# Side-chain requirements of a minibinder for a Drosophila C-type lectin domain

## The starting design

The starting design was a helical minibinder of 75 residues, directed against a C-type lectin domain-containing protein from Drosophila.

Target sequence: MKRSLLFLLGVCLYSALAYNFNYPSDPEITVTCDDGEIHNYVRIGEKYYFHGGSKVTWFQAAHICRRFGGDLALIESAEEMQILSDYLADADRHAWYWISGNDLVSVHKFMSITNGQPLKFFSWSGGQPDFPGVEQCMHLWFRDSAFRMNNWKCLEKADFLCQRQNMTRCSDNC

Starting binder sequence: MELEDLDEEELGKIPPELLEMLAEVFPGFPSDKRAYYVASAVLEEQGYDLDIDQRTVVADKALEIARKIKAAAEQ

In silico complex, binder last:
């Protein structure tokens, strides 16, 4: 009885935590997913990349990418940057796309939220990064006929780019 | 100045005078991001309800005008 009750309490606490985790289910946290599958993606090596479909904060984007079984995109080479630039330009060349990098822990030291390591590849747009300590999250924007990296205010709302190792079904949250 | 791309039709009626005013201020800024900040502030003050993509289009149009004015003056 007590151990069954403790198990039931554990299940209830887990469900309450899962419900609280899904608490921000407002329309600002959306990702397009047709029939539980991601259909608009590009494959580069063993990684699959896809953009979202709504404007969210950098933090929300990181959570959403995880909910789809992936992470915010970590761009590791000029070749990847070029292929992603063409893919995103076909989607919406005026959009801003959040990506993995941030310097929230130490200004000017850009780290990947995706793998927890310092970034090794950069493709900054002219004059970037700037506004140290204010703009601390990385995104892509269309400059000089290609998508390029910029730092921006993490709480501003923009589209986002995720990566995955496999294209399985979209996970529902929980 | 012409607002003829897809975002121009969605932006409604940004007065050409506003673009020209932004363009006159922009030569003093060191980067396109600074132009974006100024354009965003002016658009908000004028009561336009635009998202980040639409504000980027406005700023880029004003920057294009500013660069043409600078190029003409340096000829």
């Amino acid at each position: 009885m007590k151990r069954s009750l403790l198990f039931l309490l554990g299940v209830c606490l887990y469900s309450a935590l899962a419900y609280n985790f899904n608490y921000p289910s407002d329309p600002e946290i959306t990702v397009t997913c047709d029939d539980g599958e991601i259909h608009n993606y590009v494959r580069i090596g063993e990684k699959y990349y896809f953009h979202g479909g709504s404007k969210v904060t950098w933090f929300q984007a990181a959570h959403i990418c995880r909910r789809f079984g992936g992470d915010l995109a970590l761009i590791e080479s000029a070749e990847e940057m070029q292929i992603l630039s063409d893919y995103l330009a076909d989607a919406d060349r005026h959009a801003w796309y959040w990506i993995s990098g941030n310097d929230l822990v130490s200004v000017h030291k850009f780290m990947s939220i995706t793998n927890g390591q310092p970034l090794k590849f950069f493709s900054w747009s002219g004059g970037q990064p700037d506004f140290p300590g204010v703009e601390q999250c990385m995104h892509l924007w269309f400059r000089d006929s290609a998508f390029r990296m910029n730092n921006w205010k993490c709480l501003e709302k923009a589209d986002f780019l995720c990566q995955r190792q496999n294209m399985t079904r979209c996970s529902d949250n929980c | 100045m012409e607002l003829e791309d897809l975002d121009e039709e969605e932006l409604g009626k940004i007065p050409p005078e506003l673009l020209e005013m932004l363009a006159e201020v922009f030569p003093g800024f060191p980067s396109d991001k600074r132009a974006y900040y100024v354009a965003s502030a002016v658009l908000e003050e004028q009561g336009y309800d635009l998202d980040i993509d639409q504000r980027t289009v406005v700023a880029d149009k004003a920057l294009e005008i500013a660069r043409k004015i600078k190029a003409a003056a340096e000829q």

The binder met the target mainly through its third and fourth helices. On the third, Lys33 reached in among the target's Gln128, Asp130, Glu135, Asn150 and Asn151, while Tyr36 and Tyr37 lay against an aromatic surface formed by the target's Trp96, Phe131 and Trp152. The fourth helix ran past the target's Lys55 and the loop spanning Asp92 to Trp96. Each helix supplied an aspartate, Asp32 or Asp60, to the target's Arg143.

All structures and binding outcomes described here were computational predictions, and none was measured. Each variant carried one substitution and was compared with the best design so far.

## The fourth helix and the target loop around His94

The first variant changed aspartate 53 to arginine. The aspartate had rested against the target's Lys55 and Ala95, forming a salt bridge with the lysine, but it also lay close to the like charge of the target's Asp92. Predicted affinity increased greatly, and the substitution was carried forward. Arg53 gave up the lysine, lay along the target's Asp92 and His94, and formed a salt bridge with Asp92. Turning a repulsion into an attraction probably accounted for the gain, particularly as the binder's Asp51 was already paired with Lys55.

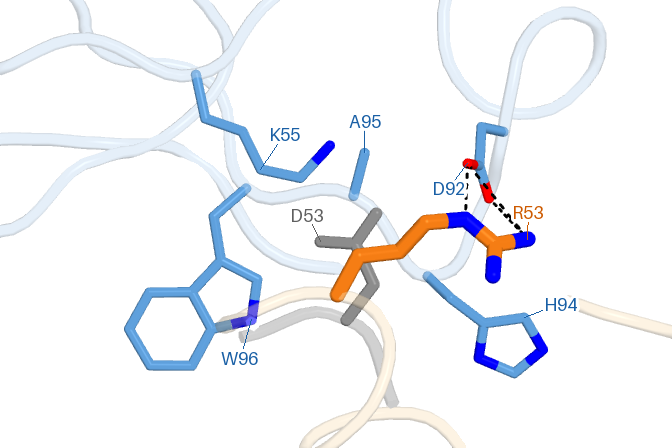
Aspartate 53 to arginine near the target's Lys55, Asp92 and His94, with the old side chain in gray, the new one in orange and target residues in blue. The close-ups each come from a single predicted structure, whose polar contacts are dashed; the text counts only contacts that most of the models share.

One turn along the helix, threonine 56 was changed to valine. The threonine had touched the target's His94 and made a hydrogen bond to its Trp96. This variant ranked worse and was set aside. Val56 still lay against Trp96 but had no hydroxyl with which to bond, and neighbouring contacts shifted, with the binder's Tyr36 leaving the target's Trp152 for Trp141 and Arg143. Since valine and threonine are similar in shape, the lost hydroxyl was the likely cause.

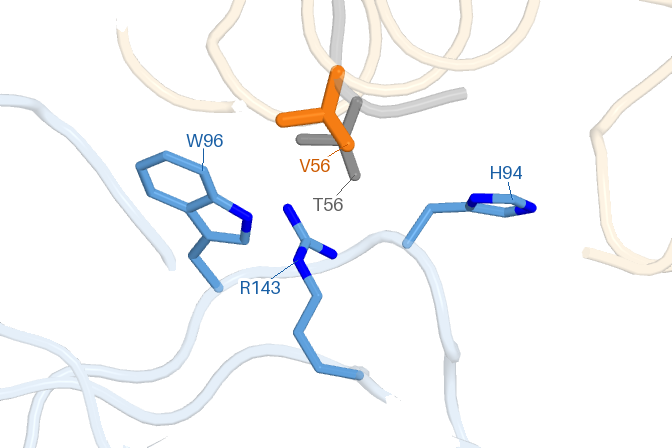
Threonine 56 to valine, with the target's His94, Trp96 and Arg143.

Leucine 63, further along the same helix, was changed to arginine. It had only grazed the target's Arg143. The substitution was predicted to destabilize the complex severely and was dropped. No reliable binding arrangement emerged, so there were no new contacts to examine. A positive charge so close to Arg143 may have repelled it and competed for the binder's aspartates.

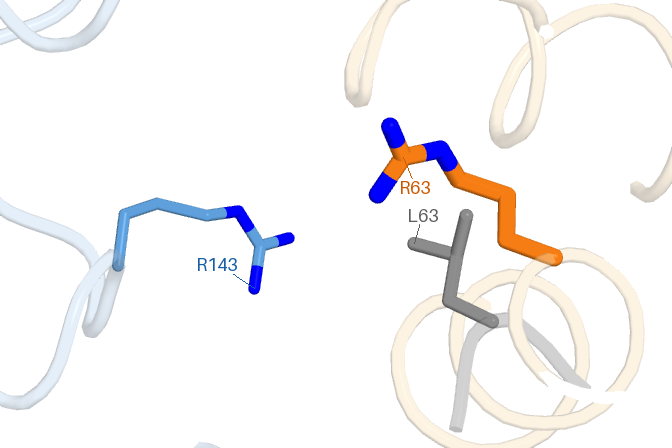
Leucine 63 to arginine, beside the target's Arg143.

## The first helix

Glutamate 8, which had no persistent contact with the target, was changed to glutamine. Predicted affinity was essentially unchanged, and the glutamate was retained. Gln8 made no lasting contact either, suggesting that the charge at this position mattered little to the interface.

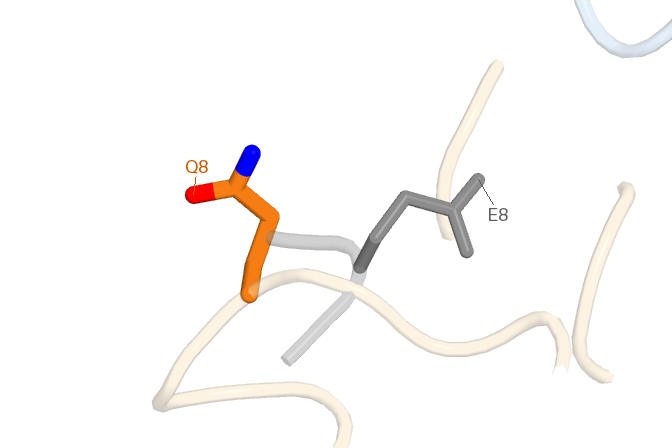
Glutamate 8 to glutamine, with the old binder laid onto the new pose and no target residue near enough to be drawn.

## The start of the fourth helix

Isoleucine 52 was changed to methionine. In the best design so far, it nestled against the target's Trp96, Trp152 and Lys55. The modelled interface deteriorated sharply, and the variant was discarded. The binder could no longer be placed on the target with confidence. Methionine is also hydrophobic, but its longer, flexible, unbranched chain may have fitted the space beside the tryptophans poorly.

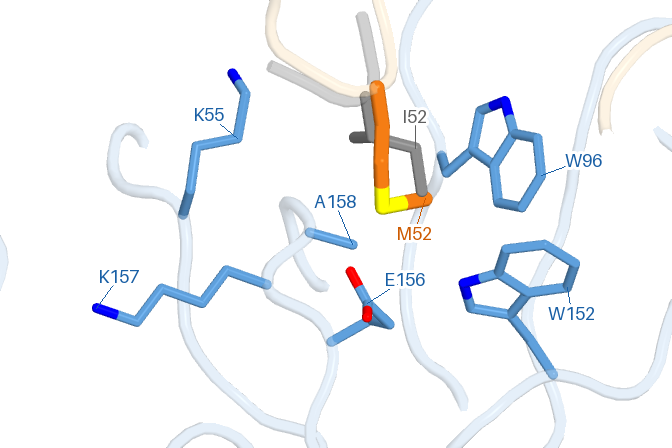
Isoleucine 52 to methionine, among the target's Lys55, Trp96, Trp152 and Glu156.

Another variant changed isoleucine 52 to glycine, at the same site beside the two tryptophans and the lysine. It ranked far worse, so the isoleucine stayed. Again there was no dependable model of the complex. Glycine would leave the site empty and could loosen the start of the helix. Together, the two variants suggested a need for nonpolar bulk of a particular shape.

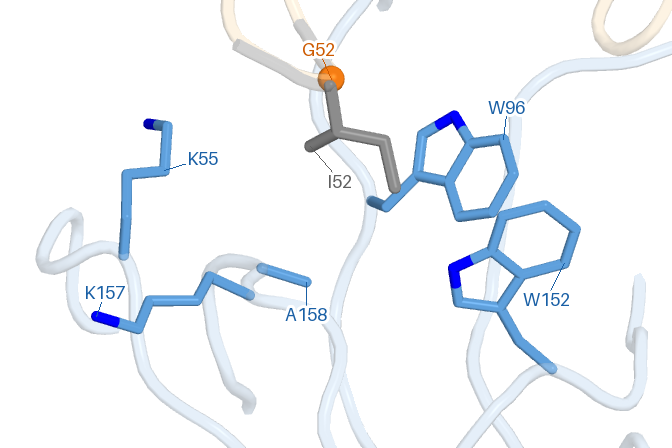
Isoleucine 52 to glycine, with the target's Lys55, Trp96 and Trp152.

## Around the target's Arg143 and Trp96

On the third helix, aspartate 32 was changed to glutamine. It had lain against the target's Arg143 and formed a salt bridge with it. The substitution was expected to reduce affinity greatly and was not kept. The position of the binder became uncertain. Glutamine can form hydrogen bonds but is neutral and longer than aspartate, so it probably could not replace the close ionic pairing.

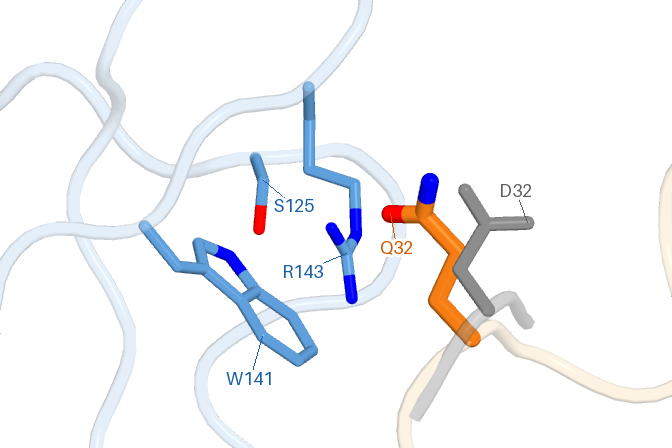
Aspartate 32 to glutamine, near the target's Trp141 and Arg143.

Tyrosine 36, whose ring rested on the target's Trp96 and Trp152, was changed to arginine. Predicted affinity fell steeply, and the best design so far remained in place. No trustworthy pose was obtained. The substitution presumably cost the packing between aromatic rings while bringing another positive charge near the target's Arg143.

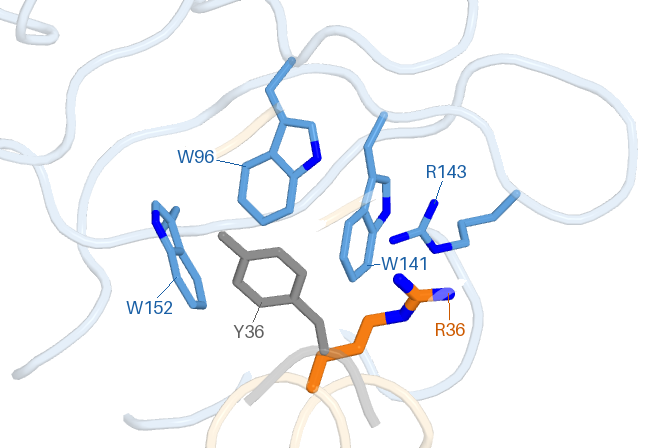
Tyrosine 36 to arginine, with the target's Trp96, Trp141, Arg143 and Trp152.

Threonine 56, in contact with the target's His94 and hydrogen bonded to its Trp96, was next changed to aspartate. The modelled interface deteriorated, and the threonine was kept. Asp56 formed hydrogen bonds to both residues and a salt bridge to the target's Arg143, but the binder's Asp60 lost its own bridge to that arginine. The new pairing thus appeared to displace an existing one while crowding negative charges together. Taken with the valine variant, this suggested that the position suited a small side chain that was polar but uncharged.

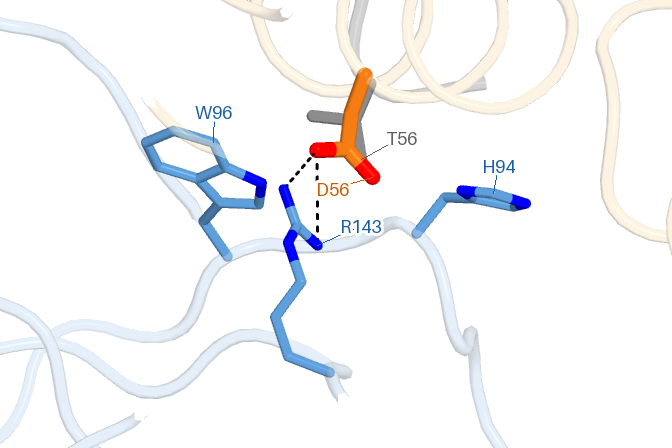
Threonine 56 to aspartate, with the target's His94, Trp96 and Arg143.

## The surfaces at the target's Phe131 and His94

Tyrosine 37 was changed to histidine. The tyrosine had contacted the target's Phe131, Trp152 and Lys153 and made a hydrogen bond to its Glu135. The variant ranked better and became the best design so far, carrying His37 alongside Arg53. The histidine no longer reached Lys153 but preserved the other interactions. Nearby, the binder's Arg34 gained a salt bridge to the target's Asp130, and Lys33 shifted its packing from the target's Asp130 and Phe131 to Asn150. The smaller ring may have let this end of the helix settle more favorably.

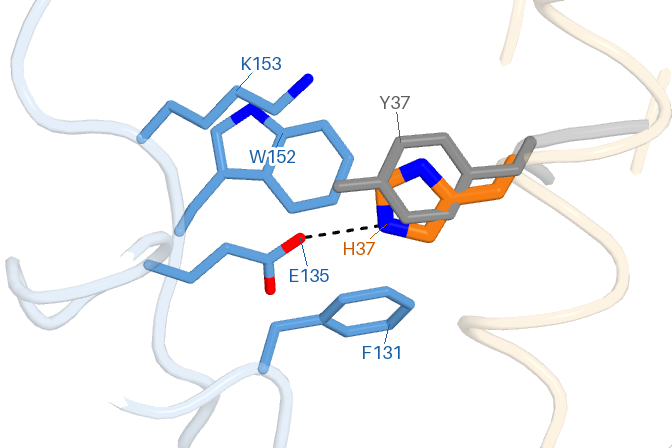
Tyrosine 37 to histidine, with the target's Phe131, Glu135, Trp152 and Lys153.

Valine 57, which leaned on the target's His94, was changed to threonine. This substitution was predicted to destabilize the complex strongly and was abandoned. Thr57 exchanged the nonpolar contact for a hydrogen bond to His94, and the binder's Ile52 lost touch with the target's Lys55. An exposed hydrogen bond competes with water and may have been a poor trade, although the contacts did not explain so large an effect.

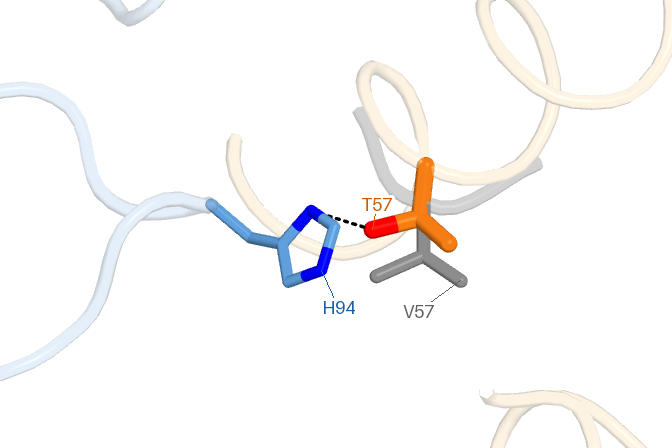
Valine 57 to threonine, against the target's His94.

## The charged contacts

Aspartate 60, the fourth helix's salt-bridge partner for the target's Arg143, was changed to arginine. Predicted affinity decreased drastically, and the aspartate was retained. The complex had no well-supported arrangement. Reversing the charge probably replaced an attraction with a repulsion, in keeping with the result for arginine at position 63.

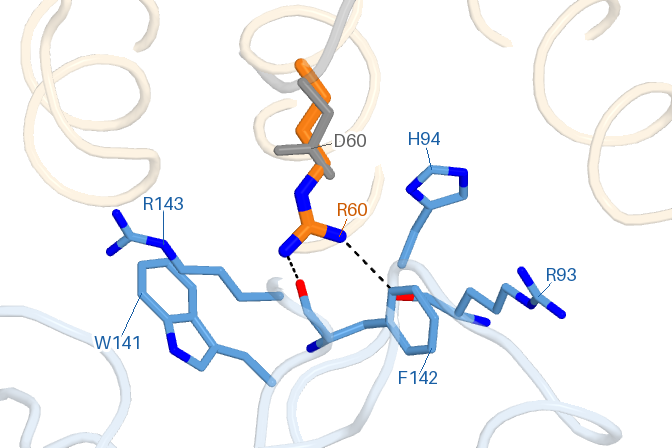
Aspartate 60 to arginine, near the target's Arg93, His94 and Arg143.

Lysine 33 was changed to leucine. The lysine had formed salt bridges with the target's Asp130 and Glu135 and hydrogen bonds with its Gln128, Asn150 and Asn151, including the backbone of the last, while lying against Trp141 and Trp152. The variant ranked far worse and went no further. Leu33 kept only the contact with Trp141. A hydrocarbon side chain evidently could not satisfy a pocket lined with acidic and amide groups.

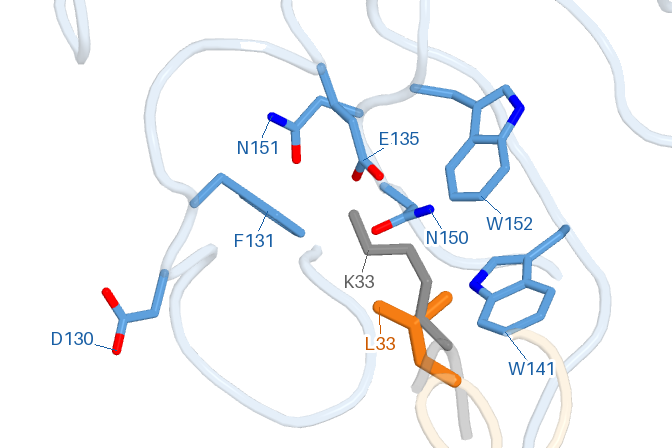
Lysine 33 to leucine, among the target's Asp130, Glu135, Trp141, Asn150, Asn151 and Trp152.

Aspartate 32, still pressed against and paired with the target's Arg143, was changed to glutamate. This was expected to reduce affinity, and it was not adopted. Glu32 preserved the salt bridge but lost the close packing, and the binder's Arg34 lost its bridge to the target's Asp130. Given the larger penalty for glutamine, charge seemed to be the main requirement here, with the shorter side chain providing the better fit.

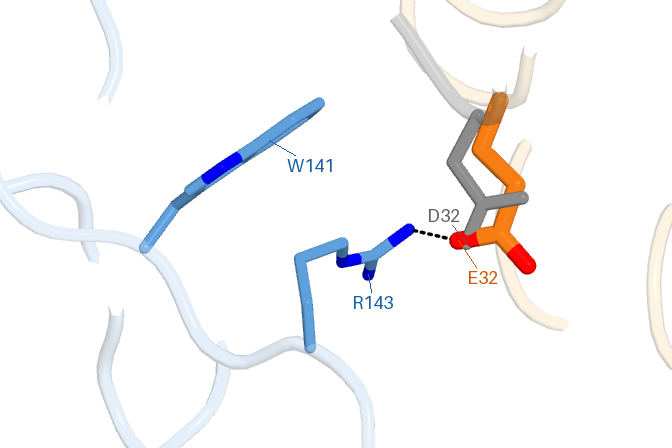
Aspartate 32 to glutamate, with the target's Trp141 and Arg143.

## The third helix and the target's tryptophans

Tyrosine 36, lying on the target's Trp96 and Trp152, was changed to phenylalanine. The modelled interface improved, and Phe36 joined Arg53 and His37 in the best design so far. The ring kept both contacts and also reached the target's Trp141, while the binder's Ile52 moved from the target's Lys55 to Glu156. The tyrosine hydroxyl had made no hydrogen bond to the target, and its removal probably let the ring sit more snugly. The arginine variant had likewise pointed to a preference for a nonpolar ring.

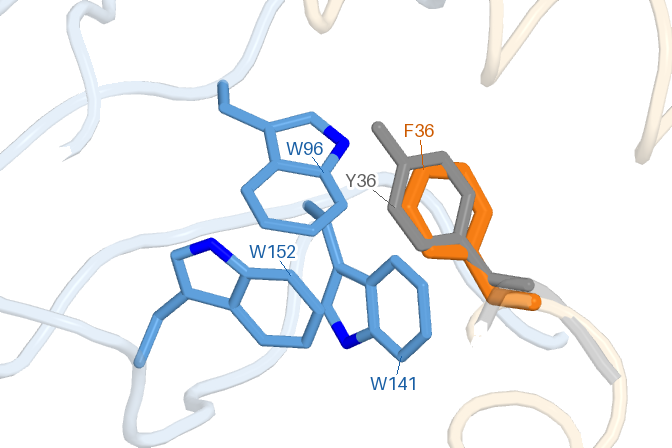
Tyrosine 36 to phenylalanine, among the target's Trp96, Trp141 and Trp152.

Lysine 33, with its network of salt bridges and hydrogen bonds around the target's Asp130, Glu135 and Asn151, was changed to glycine. The substitution was predicted to destabilize the complex greatly, and the lysine was kept. Gly33 only brushed the target's Gln128 and Trp141. As with leucine, the likely cause was the absence of a positive group long enough to reach into the pocket.

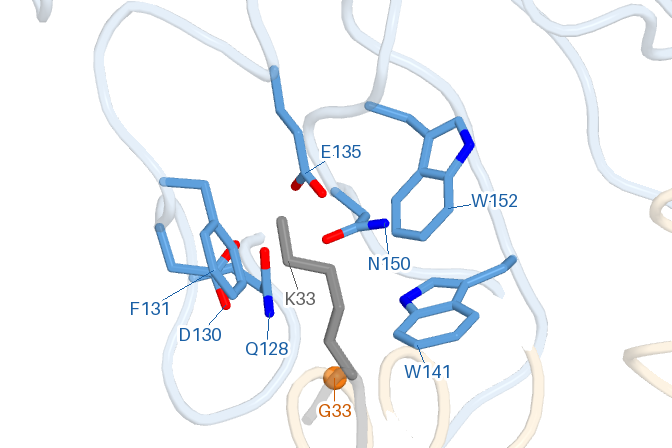
Lysine 33 to glycine, with the target's Gln128, Asp130, Glu135, Trp141, Asn150 and Trp152.

## The resulting design

The best design overall combined aspartate 53 to arginine, tyrosine 37 to histidine and tyrosine 36 to phenylalanine. It ranked far better than the starting design, and its interface was predicted with confidence.

Final binder sequence: MELEDLDEEELGKIPPELLEMLAEVFPGFPSDKRAFHVASAVLEEQGYDLDIRQRTVVADKALEIARKIKAAAEQ

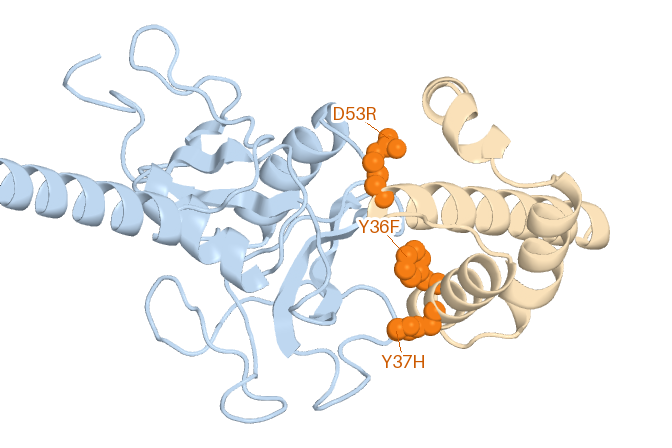
The whole final complex, with the target in pale blue, the binder in pale orange and the side chains that differ from the start as orange spheres.

## What the target wants from a binder

The predictions favored a hydrophobic centre bordered by matched charges. At the centre, they preferred phenylalanine at binder position 36, among the target's tryptophans, and branched isoleucine at 52, beside Trp96. Histidine at 37 offered a compact ring that could still bond to the target's Glu135. Along the target's His94 and Trp96, the favored pair was a neutral, hydrogen-bonding threonine at 56 and a nonpolar valine at 57.

Around this centre, the predictions favored lysine at 33 for the target's Asp130 and Glu135 pocket, arginine at 53 for its Asp92, and aspartates at 32 and 60 for its Arg143. They disfavored positive charge near Arg143, an additional acid at 56, a longer or neutral side chain at 32, and the loss of either the lysine at 33 or the shape of the isoleucine at 52. Extra polar contacts were not in themselves a predicted benefit when they displaced an existing salt bridge or nonpolar contact.